The target is the addiction module toxin RelE from Clostridia.

Target sequence: MSYQINFVPEALNDIKKLDHSIHPQIFKGIQKVSQNPVSIYQGGYGKPLGNKDGANLTGLFKIKFRGIGIRVVYSIEEHNGIMNIIIVSVRADNQVYQEAASRRTKHGL

Starting minibinder sequence: MENIYDVFLKAYQKFIKENGITPTVTLKIVQKGGRQKVYFKLSNPKLRKEFEKEFKKYLRKYRKFRKDKFFFFE

Predicted starting complex, target first:
Amino acid sequence: MSYQINFVPEALNDIKKLDHSIHPQIFKGIQKVSQNPVSIYQGGYGKPLGNKDGANLTGLFKIKFRGIGIRVVYSIEEHNGIMNIIIVSVRADNQVYQEAASRRTKHGL
Amino acid sequence: MENIYDVFLKAYQKFIKENGITPTVTLKIVQKGGRQKVYFKLSNPKLRKEFEKEFKKYLRKYRKFRKDKFFFFE
């Protein structure tokens, strides 16, 4: 059973800033993940994040699209079947994780 | 080369700038008969009709190369 995919506005802006040619791959890749976005420890695609460098990332997941060099950070609402896309980035550094935590809080995710 | 996702992103960014409101967006991609149908829905139902109207203006430029592959949730 696939999850409904929601984007926060900032995540859509992240994607818009990326090259036109990879937009379909990003959206289709996210759609594929939405078919089983739970933790890899539960047999899904998502790598759970935890506390990292002063950022509380518990409850967030990361997926990497190796072919296009893109990382997506998201949360899920298992009871409602919703996958919330919080950040899309070419980087996976502390600033990206701090921004993901900030966006999560802003949107109550 | 533009694709339907790029057209959506352009329309969305213009729309939220003009309206000062930043709704979240739901995406659904459906495969049927080897074709893809892509649906975008704004979280604010009061904005959906106006965004759909604006987005359809963008789509008309590309209708020759992109038949009815883009929809909104009703």

All structures and changes in binding described here are computed predictions, and none has been confirmed by measurement.

## Variant 1

Q: True or false: D6T/L9S/V25I/L27F is predicted to make the starting design a weaker binder.

A: True, much weaker, so the starting design remains the baseline. In it, binder D6 touches target H20 and H23, and binder L9 nestles among target L12, I15, K16, H23 and F27. Binder V25 and L27, on the first strand, form backbone hydrogen bonds with target F7 and I5. The variant cannot be placed reliably. Losing the nonpolar bulk of L9 is a plausible cause, but is not tested alone.

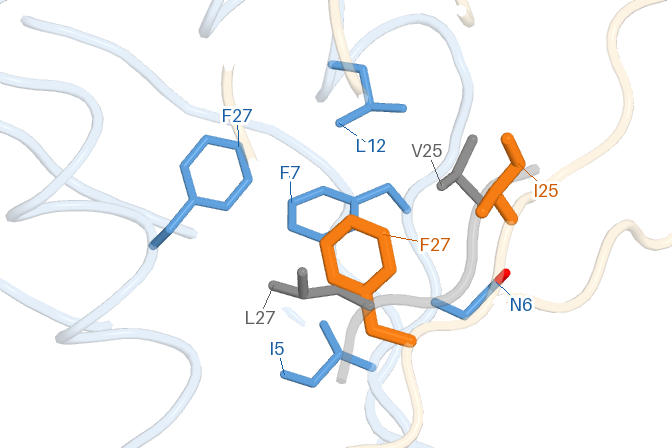
Binder L27F and V25I, with old side chains in gray and new in orange, beside target I5, F7, L12 and F27 in blue. Dashes in these pictures mark polar contacts in a single prediction; the description keeps to bonds found in a majority of the models.

## Variant 2

Q: True or false: N3H/F8L/L27M/Q36Y would boost the binder's predicted affinity.

A: False; it falls steeply, and no trustworthy bound structure emerges. In the baseline, binder N3 hydrogen-bonds to the backbone of target H20, binder F8 meets target L12, and binder L27 lies against target I5, F7 and F27. Binder Q36 only grazes target K28. With so many sites altered, no single substitution can be blamed.

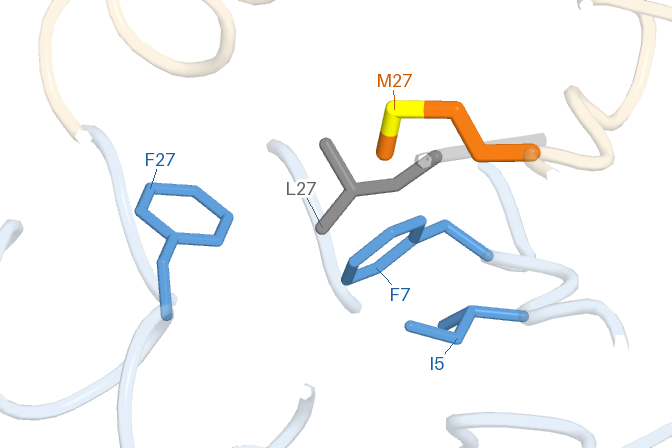
Binder L27M beside target I5, F7 and F27.

## Variant 3

Q: Is predicted binding impaired by M1A/Y5F/K10Q/V25R?

A: Yes, severely. Binder M1 and K10 hardly reach the target, whereas binder Y5 rests against target P24 and F27, and binder V25 against target L12. Y5F removes a hydroxyl, and V25R brings a long, charged side chain to a nonpolar contact. Either could be costly, though the modelled complex is too uncertain to tell.

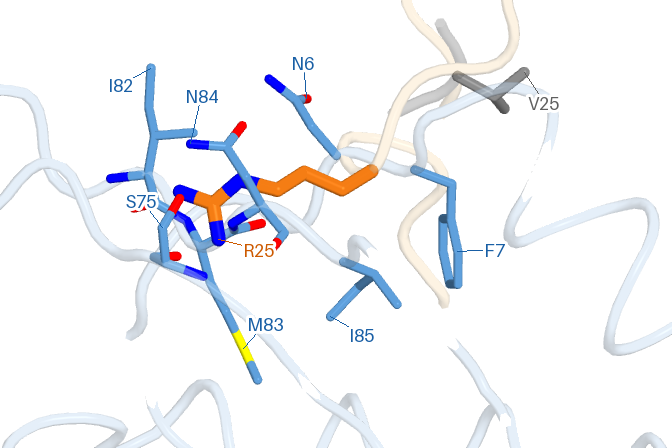
Binder V25R, overlaid on the baseline pose, near target N6, F7 and I82.

## Variant 4

Q: Does N3S/F8K/Y12V/F40W reduce the binder's predicted affinity?

A: Yes, it reduces it greatly, leaving no dependable pose. Binder F8 and Y12, on the first helix, both contact target L12 in the baseline, so exchanging their rings for lysine and valine may uncover that leucine. Binder N3 is also shortened, and binder F40, which just brushes target F27, is enlarged. These effects cannot be separated here.

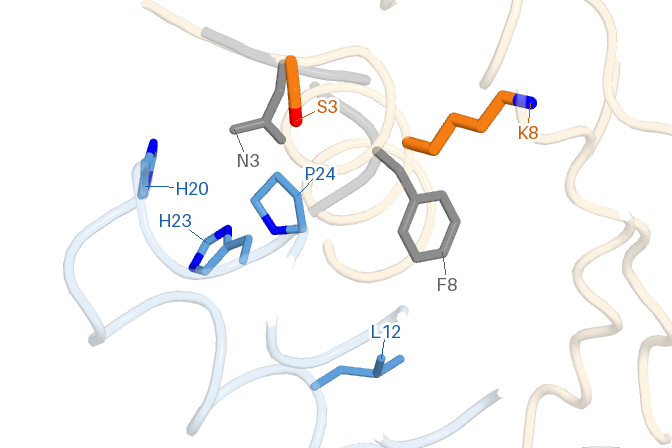
Binder N3S and F8K with target L12, H20, H23 and P24.

## Variant 5

Q: How would you characterise the impact of D6N/L9V/L27A/I29M on the bound state?

A: The modelled bound state is strongly destabilised, and its geometry is unclear. Binder L9 and L27 both shrink, which probably leaves the nonpolar surface around target F27 poorly covered. The substitutions at binder D6, beside target H20 and H23, and binder I29, beside target K28 and Q31, may also contribute.

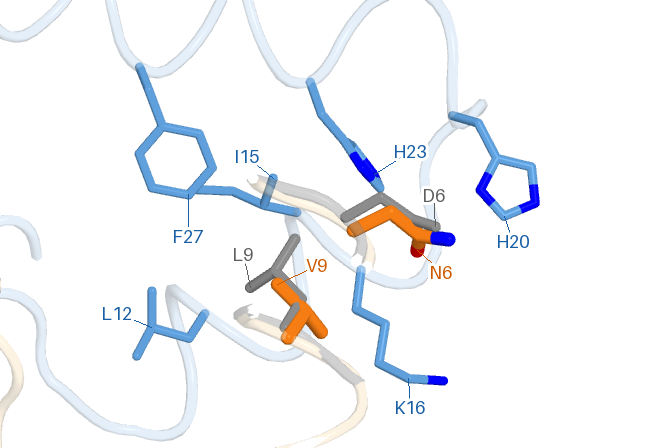
Binder L9V and D6N, overlaid on the baseline pose, with target L12, I15, H20, H23 and F27.

## Variant 6

Q: True or false: N3F/L27H/I29M/Q36I is expected to weaken binding.

A: True, by a wide margin. Phenylalanine lacks the hydrogen-bonding amide that binder N3 holds near target H20, and histidine at binder position 27 offers a polar ring to target I5, F7 and F27. Both are possible explanations, but there is no reliable structure to check them against.

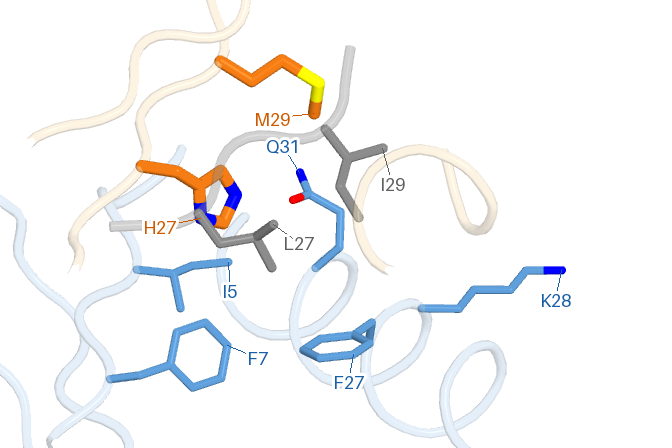
Binder L27H and I29M with target I5, F7, F27, K28 and Q31.

## Variant 7

Q: True or false: P23Y would raise the binder's computed affinity.

A: False; it drops sharply. Binder P23, in the loop before the first strand, only skims target P9, and the tyrosine finds no lasting contact. Binder D6 even gains a hydrogen bond to target H23, so the contacts do not explain the loss. Proline restricts the backbone and may hold this loop in a useful shape.

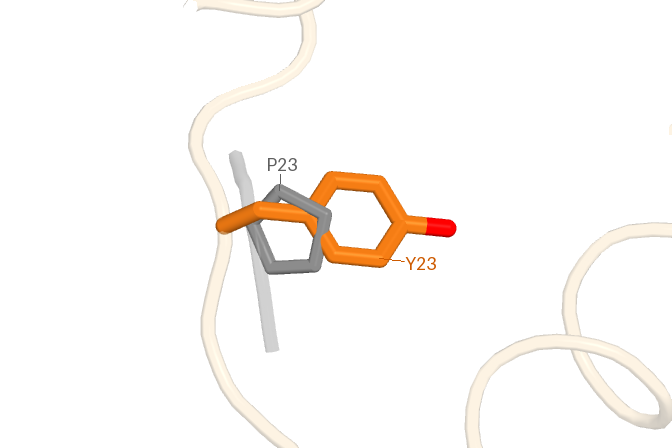
Binder P23Y, with the old binder overlaid on the new pose and no target residue close enough to draw.

## Variant 8

Q: Is modelled binding impaired by L27I?

A: Yes, it is impaired. Isoleucine keeps the backbone hydrogen bond to target I5 and still touches target F7 and F27, but loses leucine's packing against I5. A new hydrogen bond from binder Q13 to target N13 does not compensate. Because the two side chains are equal in size and branch differently, this site appears sensitive to shape.

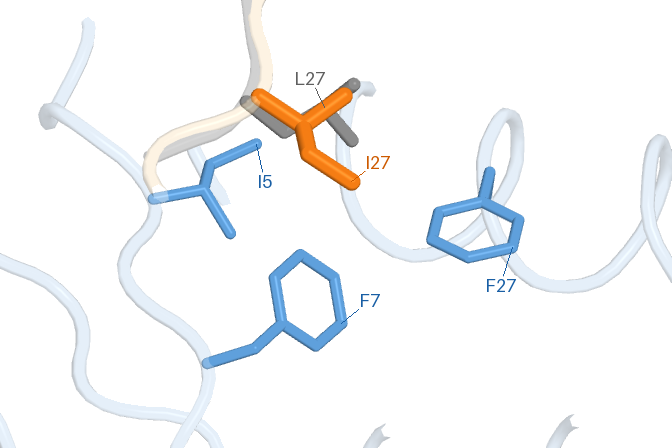
Binder L27I beside target I5, F7 and F27.

## Variant 9

Q: Does I4V/Q13E/E18K/F65I reduce the expected affinity?

A: Yes, it reduces it. Binder E13 keeps glutamine's contact with target K16 and adds a salt bridge to it, while binder D6 gains a hydrogen bond to target H23. The other substituted positions make no persistent target contact before or after. The contacts leave the decline unexplained, and show that a new salt bridge does not guarantee a better design.

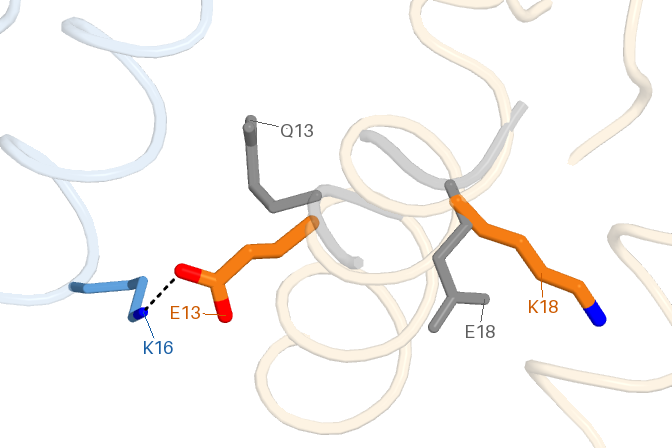
Binder Q13E and E18K with target K16, the old binder overlaid on the new pose.

## Variant 10

Q: How would you characterise the impact of Y12V alone on the bound state?

A: The predicted bound state is destabilised. Binder Y12 leans on target L12, which the shorter valine scarcely reaches. Binder F8, Q13 and T26 also lose their respective contacts with target L12, K16 and Q4. This suggests that the large ring helps seat the surrounding interface.

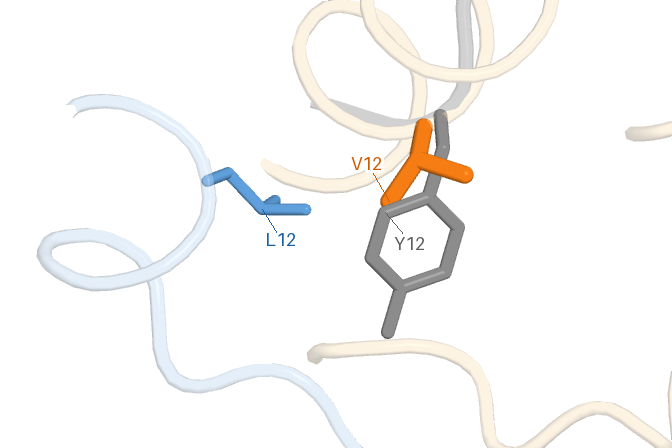
Binder Y12V with target L12, the old binder overlaid on the new pose.

## Variant 11

Q: True or false: N3L/K10G/Q13E/V25S makes the design a weaker binder in the prediction.

A: True, far weaker, and its placement becomes uncertain. N3L removes the binder's amide near target H20, V25S gives up nonpolar surface facing target L12, and glycine at position 10 may loosen the binder's first helix. Their shares of the loss, and that of Q13E, are unknown.

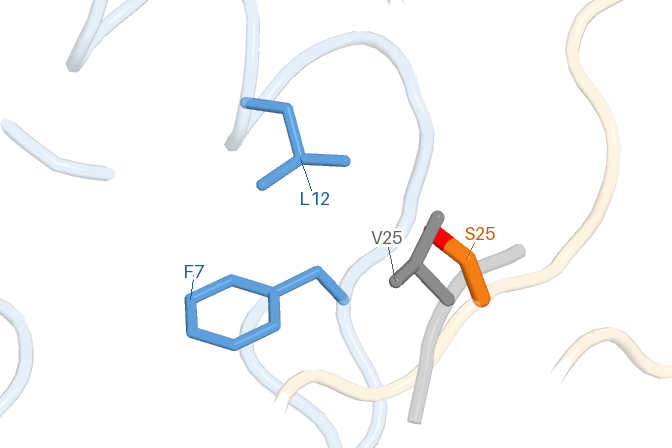
Binder V25S, overlaid on the baseline pose, with target F7 and L12.

## Variant 12

Q: True or false: T24K would boost predicted affinity.

A: False; it stays about level, and the substitution is not kept. Binder T24 touches target F7 from a loop, whereas the longer lysine reaches target Q4, I5, N6 and I82. Among other rearrangements, binder F8 shifts from target L12 to F27, and binder L9 loses target L12 and K16. The gains and losses seem to cancel.

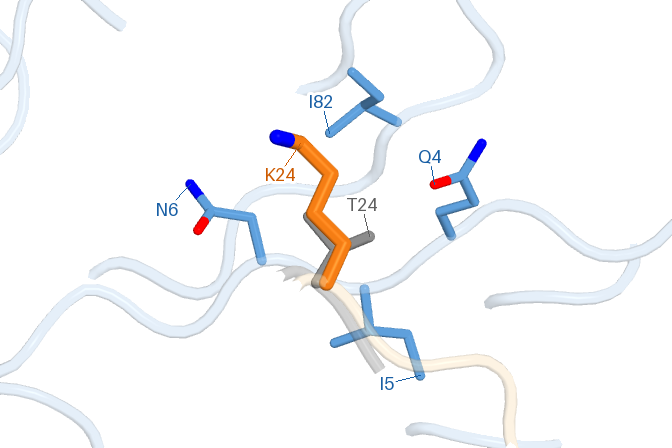
Binder T24K with target Q4, I5, N6 and I82, the old binder overlaid on the new pose.

## Variant 13

Q: Is computed binding impaired by Y5I?

A: Yes, badly. Binder Y5, early in the first helix, lies against target P24 and F27, and with isoleucine no convincing complex is found. Flat aromatic rings fit well against proline and phenylalanine, and a shorter, branched side chain probably cannot cover the same surface.

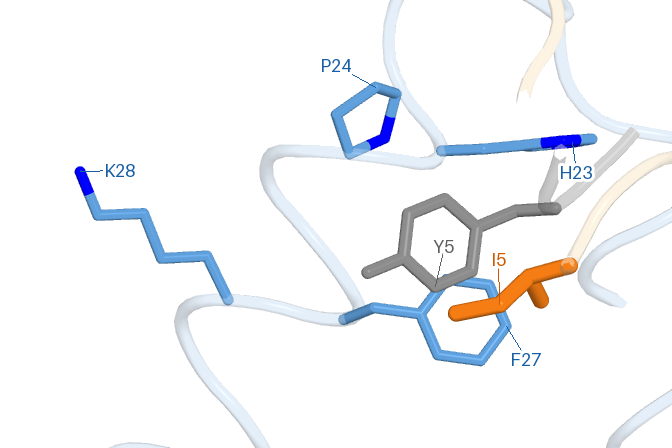
Binder Y5I with target H23, P24, F27 and K28.

## Variant 14

Q: Does D6S reduce the binder's predicted affinity?

A: No, it raises it, and this variant becomes the baseline. Binder D6 simply rests against target H20 and H23. Serine stays against H20 while hydrogen-bonding to its backbone and to H23, and binder E2 gains a hydrogen bond to target H20. A small, neutral hydroxyl appears to fit here better than a carboxylate. The bond to H23 also appears in variants 7, 9 and 12 without a net gain, so the bonds to H20 may matter more.

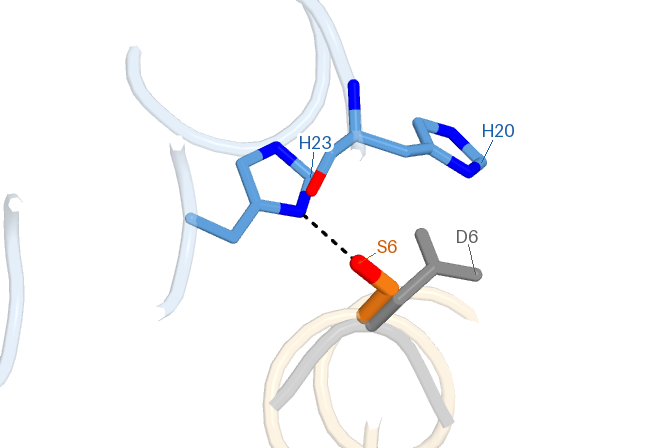
Binder D6S with target H20 and H23.

## Variant 15

Q: How would you characterise the impact of adding E2A/Y5V/Y12E/P23M to the new baseline?

A: The computed bound state is greatly destabilised, so these substitutions are dropped. Binder A2 loses the hydrogen bond to target H20. Binder Y5 spans target H23, P24, F27 and K28 in this baseline, but valine keeps only F27. Binder E12 trades contact with target L12 for a salt bridge to K16, and binder M23 makes no stable contact.

The whole binder shifts, and its N3 and S6 lose their bonds to the backbone of target H20. The result agrees with the earlier losses from single substitutions at binder positions 5, 12 and 23.

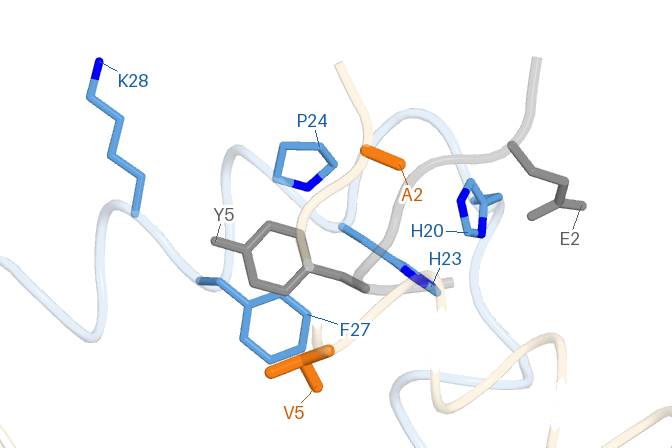
Binder Y5V and E2A with target H20, H23, P24, F27 and K28.

## Variant 16

Q: True or false: E2K/Y5F/L9F/L27F is predicted to weaken binding.

A: True, drastically, and no reliable pose remains. Binder positions 5, 9 and 27 all converge on target F27, so replacing both leucines with rings may overcrowd the site. The variant also loses the hydroxyl of binder Y5 and reverses the charge beside target H20, so crowding is only one possibility.

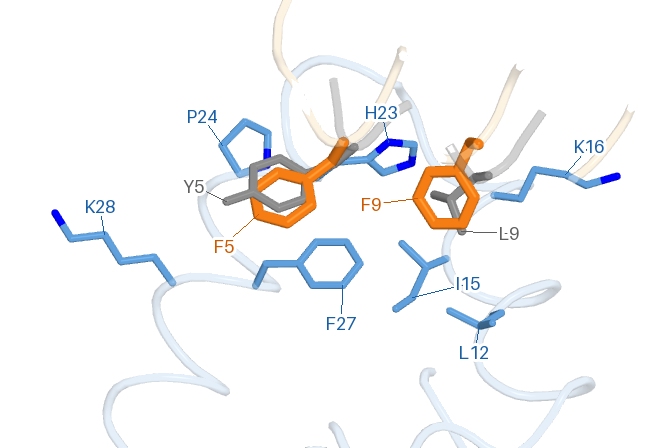
Binder L9F and Y5F with target L12, I15, K16, H23, P24 and F27.

## Variant 17

Q: True or false: E2Y/T22A/T26K/F73L would boost the expected affinity.

A: True, it goes up, and these substitutions are carried forward. Binder Y2 lies against target H20 in place of glutamate's hydrogen bond. Binder K26 keeps threonine's contact with target Q4 and extends to N6. Binder A22 still touches target P9, and binder position 73 has no regular target contact either way. Broader packing by Y2 and K26 could explain the gain, but neither is tested alone.

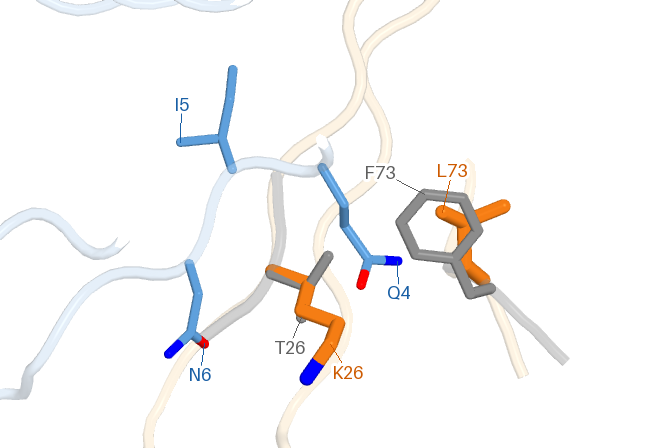
Binder T26K and F73L, with target Q4, I5 and N6.

## What this target wants

The best design is variant 17, which carries E2Y/D6S/T22A/T26K/F73L. It is predicted to bind far better than the starting design, with a confidently modelled interface.

Final sequence: MYNIYSVFLKAYQKFIKENGIAPTVKLKIVQKGGRQKVYFKLSNPKLRKEFEKEFKKYLRKYRKFRKDKFFFLE

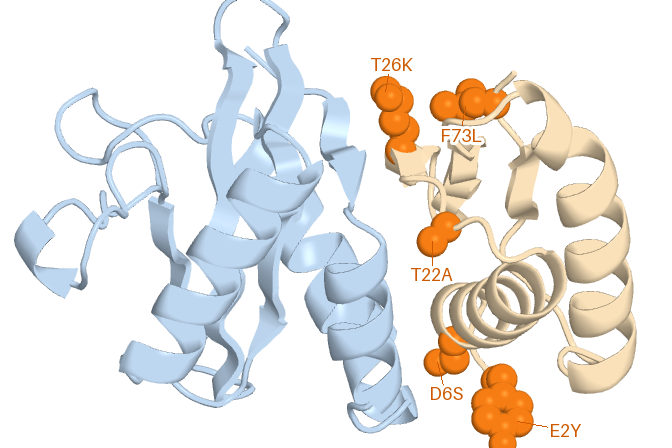
The final complex, with the target in pale blue, the binder in pale orange and side chains that differ from the start as orange spheres.

The predictions favor a closely fitted nonpolar core. On the binder's helix, this means tyrosine at 5 against target P24 and F27, leucine at 9, and aromatic rings at 8 and 12 over target L12. On the binder's strand, V25 and L27 pair with the backbone of target F7 and I5 while adding nonpolar packing. Single substitutions support binder Y5, Y12 and L27, along with P23 in the loop. The case for binder F8, L9 and V25 rests on contacts and combined changes.

Near target H20 and H23, the predictions favor small hydrogen-bonding side chains: serine at binder position 6 and, less certainly, asparagine at 3. The edges leave more freedom, accepting binder Y2, A22 and K26 together.

The changes to avoid are shrinking binder Y5 or Y12, altering the branching of L27 and replacing P23. Combinations that put polar or bulkier residues in the core also fare poorly, and salt bridges to target K16 bring no net predicted gain in the variants that form them.